Client: My target is a polymerase nucleotidyl transferase domain-containing protein: MHKLCRIDINRIEEINERIEKYKEKVVEKIKPEKIILFGSFARGDINEASDIDIIVIADWKEGFLDRIKVLLDLNEFKIPIQAIGYTQGEFEEMVKRGNQFILKVKEEGKIIYSLT

My starting minibinder is: SRIRRLVARARKLVAGEDIREGLPESLDELVRELKSLEAMRELVEYTRKEAAKGDKKIRELVDVAEEYVEKGEDYELAIYLLLRALLRHFASQ

Here is the predicted structure of the unmutated complex.
Amino acid sequence: MHKLCRIDINRIEEINERIEKYKEKVVEKIKPEKIILFGSFARGDINEASDIDIIVIADWKEGFLDRIKVLLDLNEFKIPIQAIGYTQGEFEEMVKRGNQFILKVKEEGKIIYSLT
Amino acid sequence: SRIRRLVARARKLVAGEDIREGLPESLDELVRELKSLEAMRELVEYTRKEAAKGDKKIRELVDVAEEYVEKGEDYELAIYLLLRALLRHFASQ
């Protein structure tokens, strides 16, 4: 069950450790090209209602919505992960179009894993 | 209806169930049925009404999704944002 998790802002260091463990799990299971943290956690304006927003760039075989289920199912760390998956081609095309969501991710996002 | 099927998948995700189990169509087919301005506007309106008493985060998700819908692009992202809003709403009950 994917229960709503709220952030305890007094334990941010512990939350960051759990984010690192989630990242390691994604790397192990998905073998992504890149993982990007964005949103309030990348900006540093975190509150108890914040999500941990992540883009996972990988060679996805699944359709867009199924990728979300895969990524949510890897969250055994009781943190409010909200993750989406793009293939490299999909991400590059959105960048090429000047997609406003991707431009915002590039502005505020932090690459937390990259093969290259 | 296509919206009812998306809502059913959201409820299964909250329960931790396989969202493909018991549904005859693929997720690709469902997404394709929603990729039109009229269908996406319907989904935005449904989500606002369903989660009308939702918190600030839910309202923010729906507002951002509506922006993508009205630009006529990135409907998959808009569907994801609306799905997040519904998941958050159902998980809070």
């Amino acid at each position: 069950m994917h229960k709503l998790c709220r952030i305890d802002i007094n334990r941010i260091e512990e939350i960051n450790e759990r984010i690192e463990k989630y990242k390691e799990k994604v790397v192990e299971k998905i073998k992504p090209e890149k993982i990007i943290l964005f949103g309030s956690f990348a900006r540093g304006d975190i509150n108890e209602a914040s999500d941990i927003d992540i883009i996972v760039i990988a060679d996805w075989k699944e359709g867009f919505l199924d990728r979300i289920k895969v990524l949510l199912d890897l969250n055994e760390f009781k943190i409010p992960i909200q993750a989406i998956g793009y293939t490299q081609g999909e991400f590059e095309e959105m960048v090429k179009r000047g997609n406003q969501f991707i431009l915002k991710v590039k502005e505020e996002g932090k690459i937390i894993y990259s093969l290259t | 209806s296509r919206i009812r099927r998306l809502v059913a998948r959201a409820r299964k995700l909250v329960a931790g169930e396989d969202i493909r189990e018991g549904l005859p169509e693929s997720l690709d087919e469902l997404v394709r049925e929603l990729k039109s301005l009229e269908a996406m506007r319907e989904l935005v309106e449904y989500t606002r009404k369903e989660a009308a008493k939702g918190d600030k985060k839910i309202r923010e998700l729906v507002d951002v999704a509506e922006e993508y819908v009205e630009k006529g692009e990135d409907y998959e992202l808009a569907i994801y944002l609306l799905l997040r809003a519904l998941l958050r709403h159902f998980a809070s009950q």

Where do they meet?

Consultant: Binder helix 5 lays Y80 against the target's hydrophobic F64, I68 and I84, while binder R84 pairs with the target's acidic D51 and D53. Binder helix 2 covers target L65, and helix 4 and the following loop meet target R97, N99 and F101. All structures and binding effects here are computed, not measured, and could be mistaken.

Client: Does E76F/R84D, in helix 5, loosen the hold?

Consultant: Yes, the predicted hold is greatly reduced. Binder E76 originally rests on target F64, and R84 bridges target D51 and D53. The candidate cannot be placed reliably. Aspartate facing those acids plausibly repels them, but neither edit is isolated.

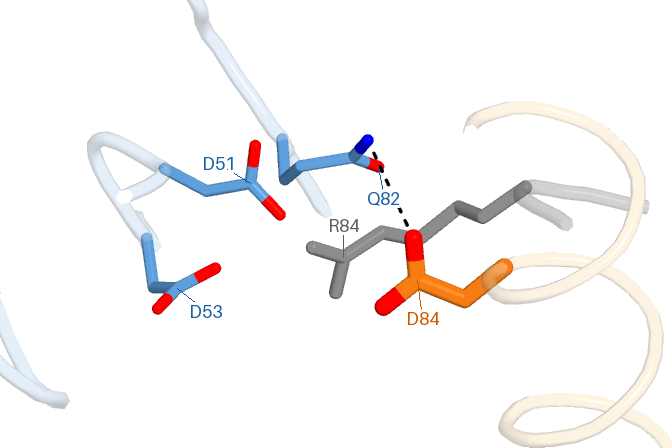
R84D near target D51, D53 and Q82, with the old side chain gray, the new orange and target residues blue. Here and below, any dashes link polar atoms that lie close in one sampled model; the text counts only contacts that most of the models share.

Client: Would D28L/E73Y make a stronger or weaker binder?

Consultant: Far weaker, by prediction. At the start, binder D28 in helix 2 grazes target G63, and loop residue E73 pairs with target R97. Removing that salt bridge may matter, but no dependable pose emerges to explain it.

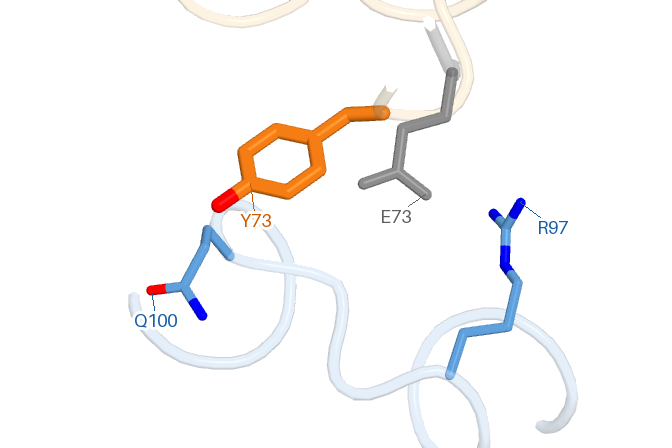
E73Y near target R97 and Q100, with the candidate overlaid on the earlier pose.

Client: Any binding penalty from R84L?

Consultant: Yes, a predicted penalty. Leucine still touches target Q82 but cannot bridge target D51 and D53, suggesting that positive charge matters here.

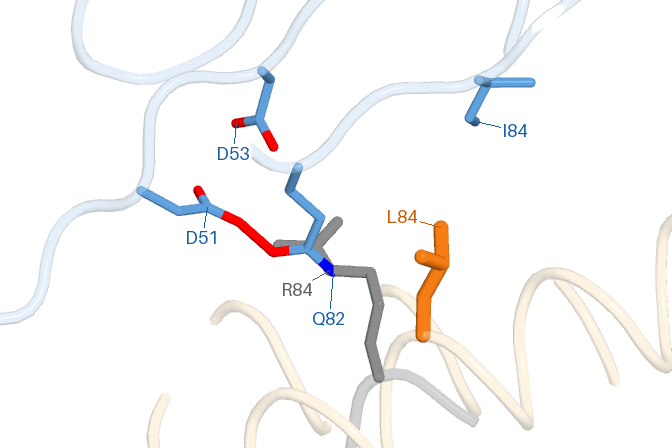
R84L near target D51, D53, Q82 and I84.

Client: Verdict on V64D, in helix 4?

Consultant: Beneficial in the model, so it becomes the current lead. Neither side chain steadily touches the target, leaving the cause unclear. Elsewhere, binder L27 and D28 gain hydrogen bonds to target D66 and L65, while helix 1 loses contacts.

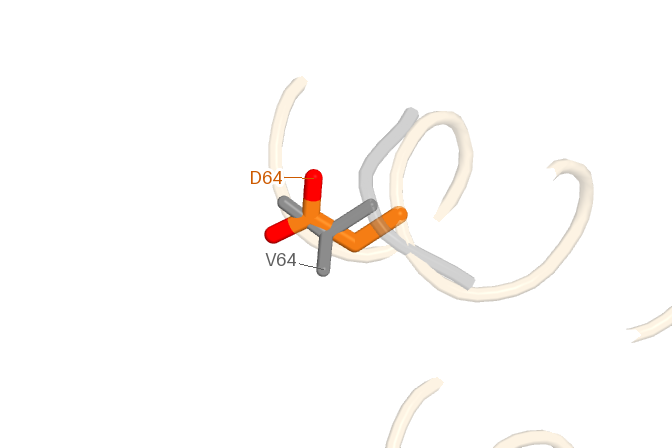
V64D, with no target residue near enough to draw.

Client: Does P24I, in helix 2, reduce the hold?

Consultant: Yes, the modelled hold drops sharply. Unlike proline, isoleucine reaches target K69, but the binder shifts and its L27 and D28 lose hydrogen bonds, which may outweigh the gain.

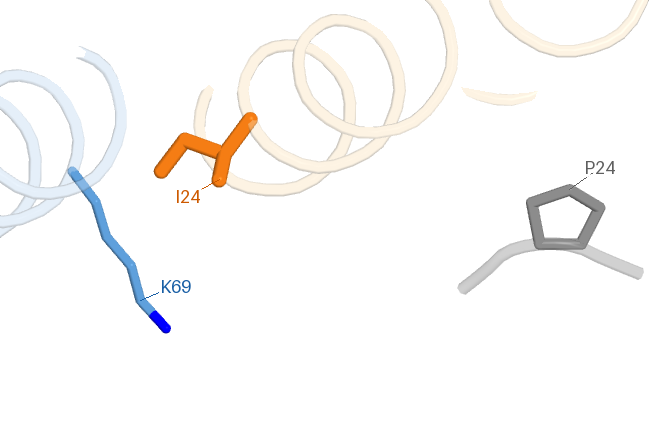
P24I near target K69, with the old binder overlaid on the new pose.

Client: Stronger or weaker with A15Q, in helix 1?

Consultant: Predicted weaker. Alanine has no steady contact, and glutamine only brushes target M1. Binder Y80 loses its hydrogen bond to target Q82, a possible indirect cause.

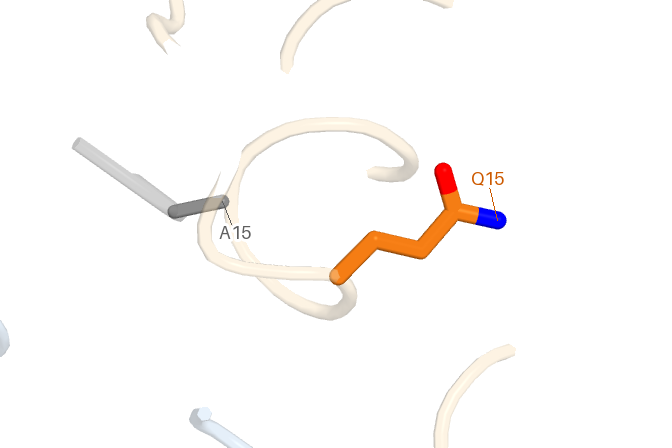
A15Q, with the old binder overlaid on the new pose and no target residue near enough to draw.

Client: Any penalty from D28E/D74E/Y80M?

Consultant: Yes, binding is expected to suffer. Binder E28 lacks D28's hydrogen bonds to the backbone of target F64, L65 and D66. Binder E74, in the loop, keeps target R97 and N99, while M80 retains hydrophobic packing without the bond to target Q82. The pose also shifts, and no single edit can be blamed.

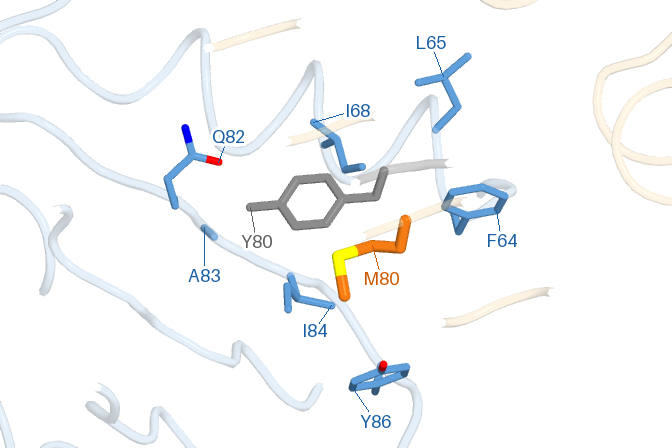
Y80M near target F64, I68, Q82 and I84.

Client: Verdict on L23Y/P24I/Y68D?

Consultant: Highly beneficial by prediction, making this the current lead. In a shifted pose, two idle helix 2 positions engage: Y23 lies against target L72 and hydrogen-bonds to target Q82, while I24 nestles among target I68, K69 and L72. In helix 4, Y68D trades packing against target F101 for a hydrogen bond to target N99. Binder K57 and D64 also gain salt bridges to target D53 and K104. Since P24I alone fares badly, its value seems to depend on the accompanying edits.

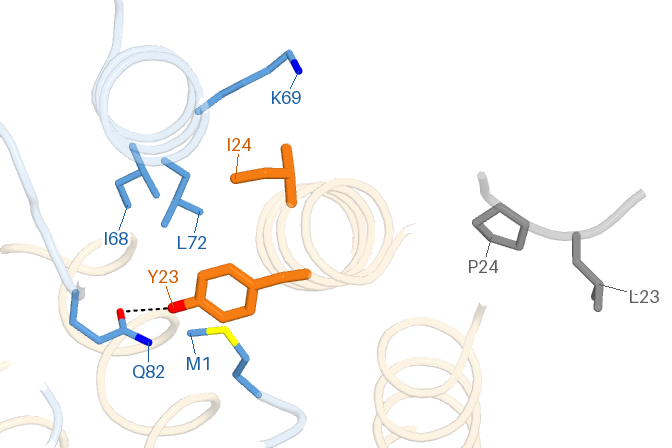
P24I and L23Y near target I68, K69, L72 and Q82, with the old binder overlaid on the new pose.

Client: Does I24V/L27F, in helix 2, weaken the hold?

Consultant: Yes, severely, in the model. The shorter valine loses I24's contacts, and phenylalanine keeps target L65 but loses target I68. The binder moves, and its Y23 loses target L72 and the bond to target Q82. Shape seems to matter beyond hydrophobicity.

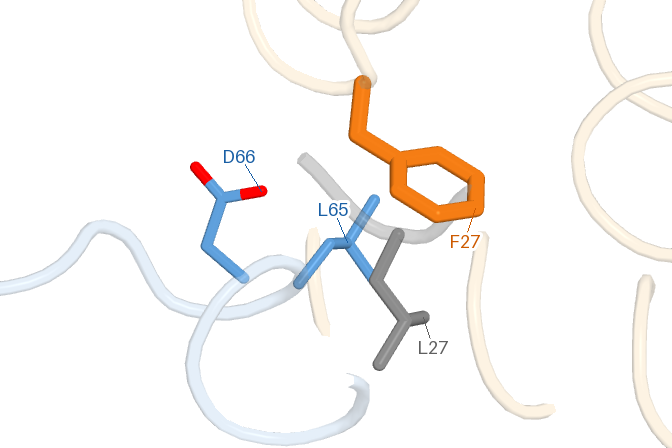
L27F near target L65 and D66, with the old binder overlaid on the new pose.

Client: Would I24Y be stronger or weaker?

Consultant: Much weaker, as computed. Tyrosine keeps target L72 and bonds to target I79's backbone, but leaves target I68 and K69 as the pose shifts. The ring is probably too bulky for isoleucine's place.

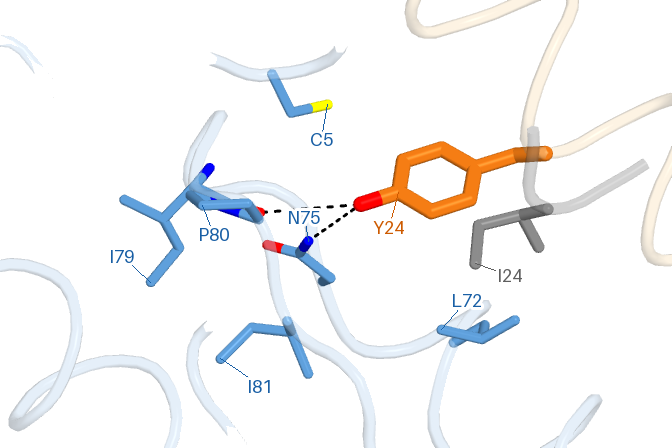
I24Y near target L72, N75 and I79, with the old binder overlaid on the new pose.

Client: Any penalty from V14S/I19S/D64F?

Consultant: None predicted, and no bonus, so the current lead stays. Binder position 14, in helix 1, still lacks steady contact. In helix 2, I19S swaps packing against target L4 for a bond to target M1's backbone. D64F loses the salt bridge but lies against target Q100, F101 and K104. These trades may cancel.

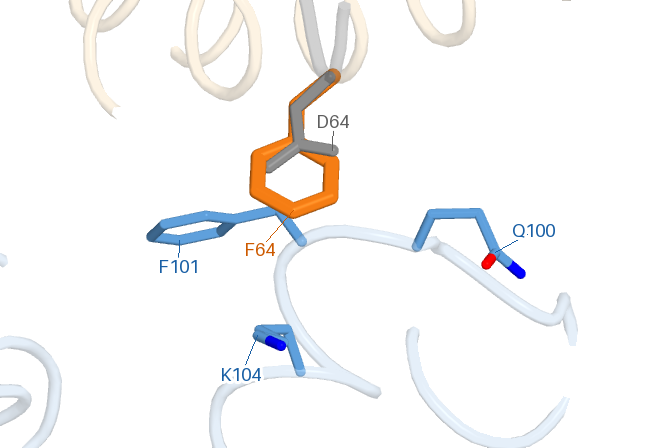
D64F near target Q100, F101 and K104.

Client: Verdict on K71A, in helix 4?

Consultant: Neutral by prediction, and not carried forward. Alanine drops lysine's hydrogen bond to target G98's backbone, so that bond appears dispensable.

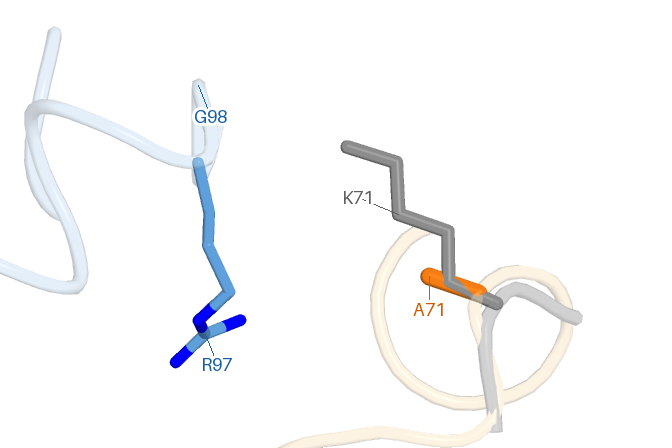
K71A near target R97 and G98.

Client: Does L87E, in helix 5, reduce the hold?

Consultant: Yes, the predicted hold is reduced. Leucine grazes target M1, whereas glutamate hydrogen-bonds to target H2. However, binder Y23 loses its bond to target Q82, perhaps the more valuable one.

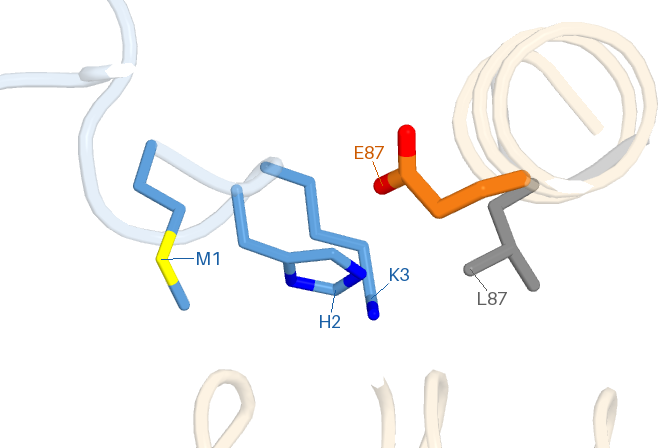
L87E near target M1, H2 and K3.

Client: Stronger or weaker with L87M?

Consultant: Neither; predicted binding is comparable, and the current lead stays. Methionine brushes target L4 instead of M1. This position seems to tolerate another hydrophobic residue better than an acid.

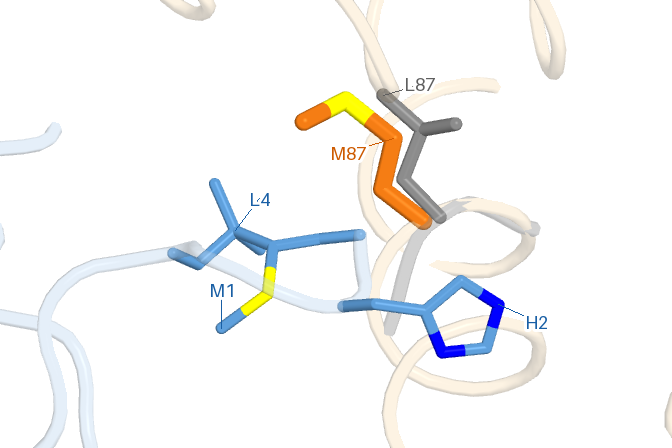
L87M near target M1, H2 and L4.

Client: Any penalty from L43F/L87E?

Consultant: Yes, a computed penalty. Binder position 43, in helix 3, has no steady contact either way, and E87 only skims target Q82. Binder Y23 again loses its hydrogen bond, consistent with L87E alone.

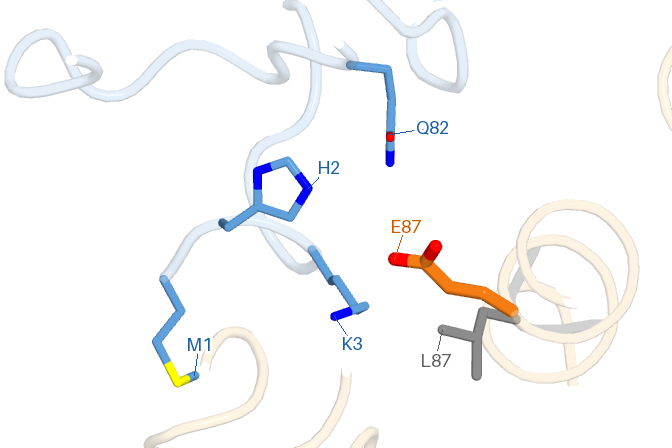
L87E near target M1, H2, K3 and Q82.

Client: Verdict on I19P/D28R, in helix 2?

Consultant: Beneficial in the model, and it becomes the current lead. Proline gives up I19's contact with target L4. Where binder D28 only grazes target L65, arginine lies against it and pairs with target D66. Complementing that acid is a plausible reason, though the edits come together.

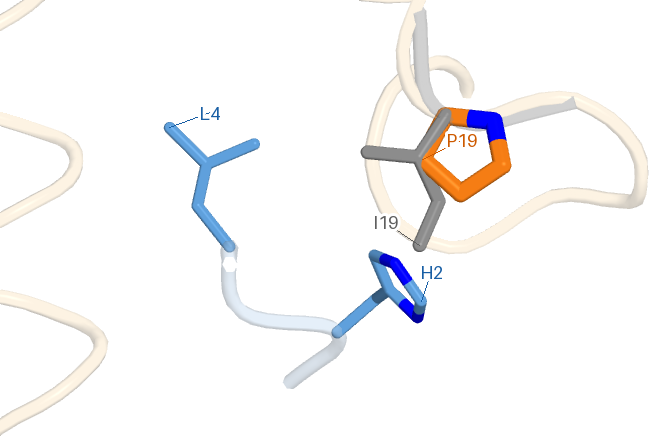
I19P near target H2 and L4.

Client: Does K57M/R84P/R88Q loosen the hold?

Consultant: Yes, it is predicted to. K57M, in helix 4, removes a salt bridge to target D53. In helix 5, R84P removes those to target D51 and D53, and R88Q loses a bond to target A49's backbone. Proline may also strain the helix.

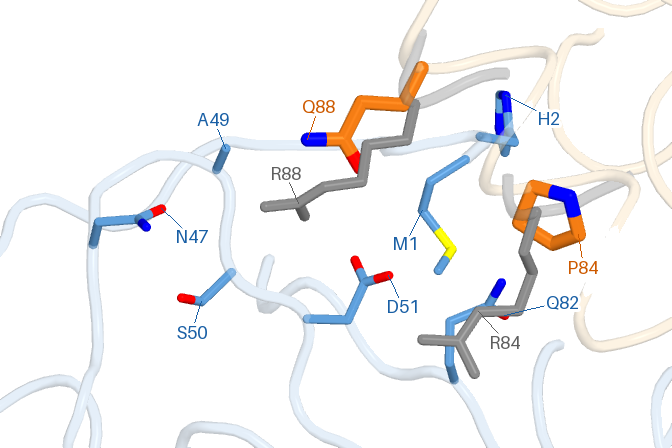
R84P and R88Q near target A49, D51 and Q82.

Client: Which design is best overall?

Consultant: The one carrying I19P/L23Y/P24I/D28R/V64D/Y68D, with a confidently modelled interface and far better predicted binding than the start: SRIRRLVARARKLVAGEDPREGYIESLRELVRELKSLEAMRELVEYTRKEAAKGDKKIRELVDDAEEDVEKGEDYELAIYLLLRALLRHFASQ

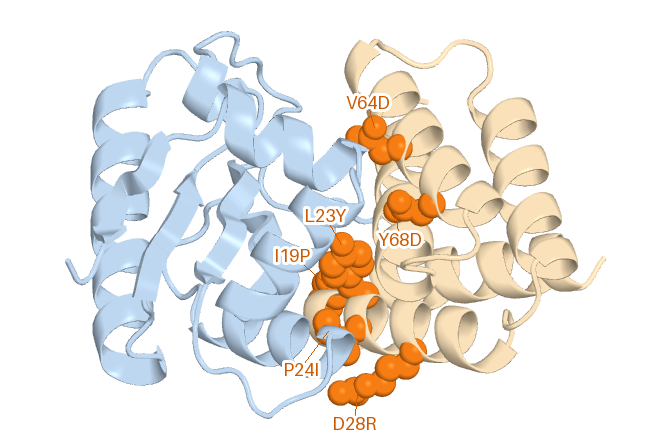
The whole final complex, with the target pale blue, the binder pale orange and side chains that differ from the start as orange spheres.

Client: What does this target want from a binder?

Consultant: The predictions favor a hydrophobic center: binder I24, L27, V31, L77 and Y80 covering target F64, L65, I68, L72 and F101, with binder tyrosines 23 and 80 hydrogen-bonding to target Q82. Around it they favor complementary charges: binder R84 and K57 at the target's D51 and D53 patch, R28 beside target D66, and E73 and D74 beside target R97. Binder D68 adds a hydrogen bond to target N99, while binder positions 64 and 71 look more forgiving in this pose.

They argue against removing the charge at binder position 84, placing glutamate at 87 or putting a bulky ring at 24. Isoleucine at 24 is favored only in company with L23Y/Y68D, so judge each edit within its pose.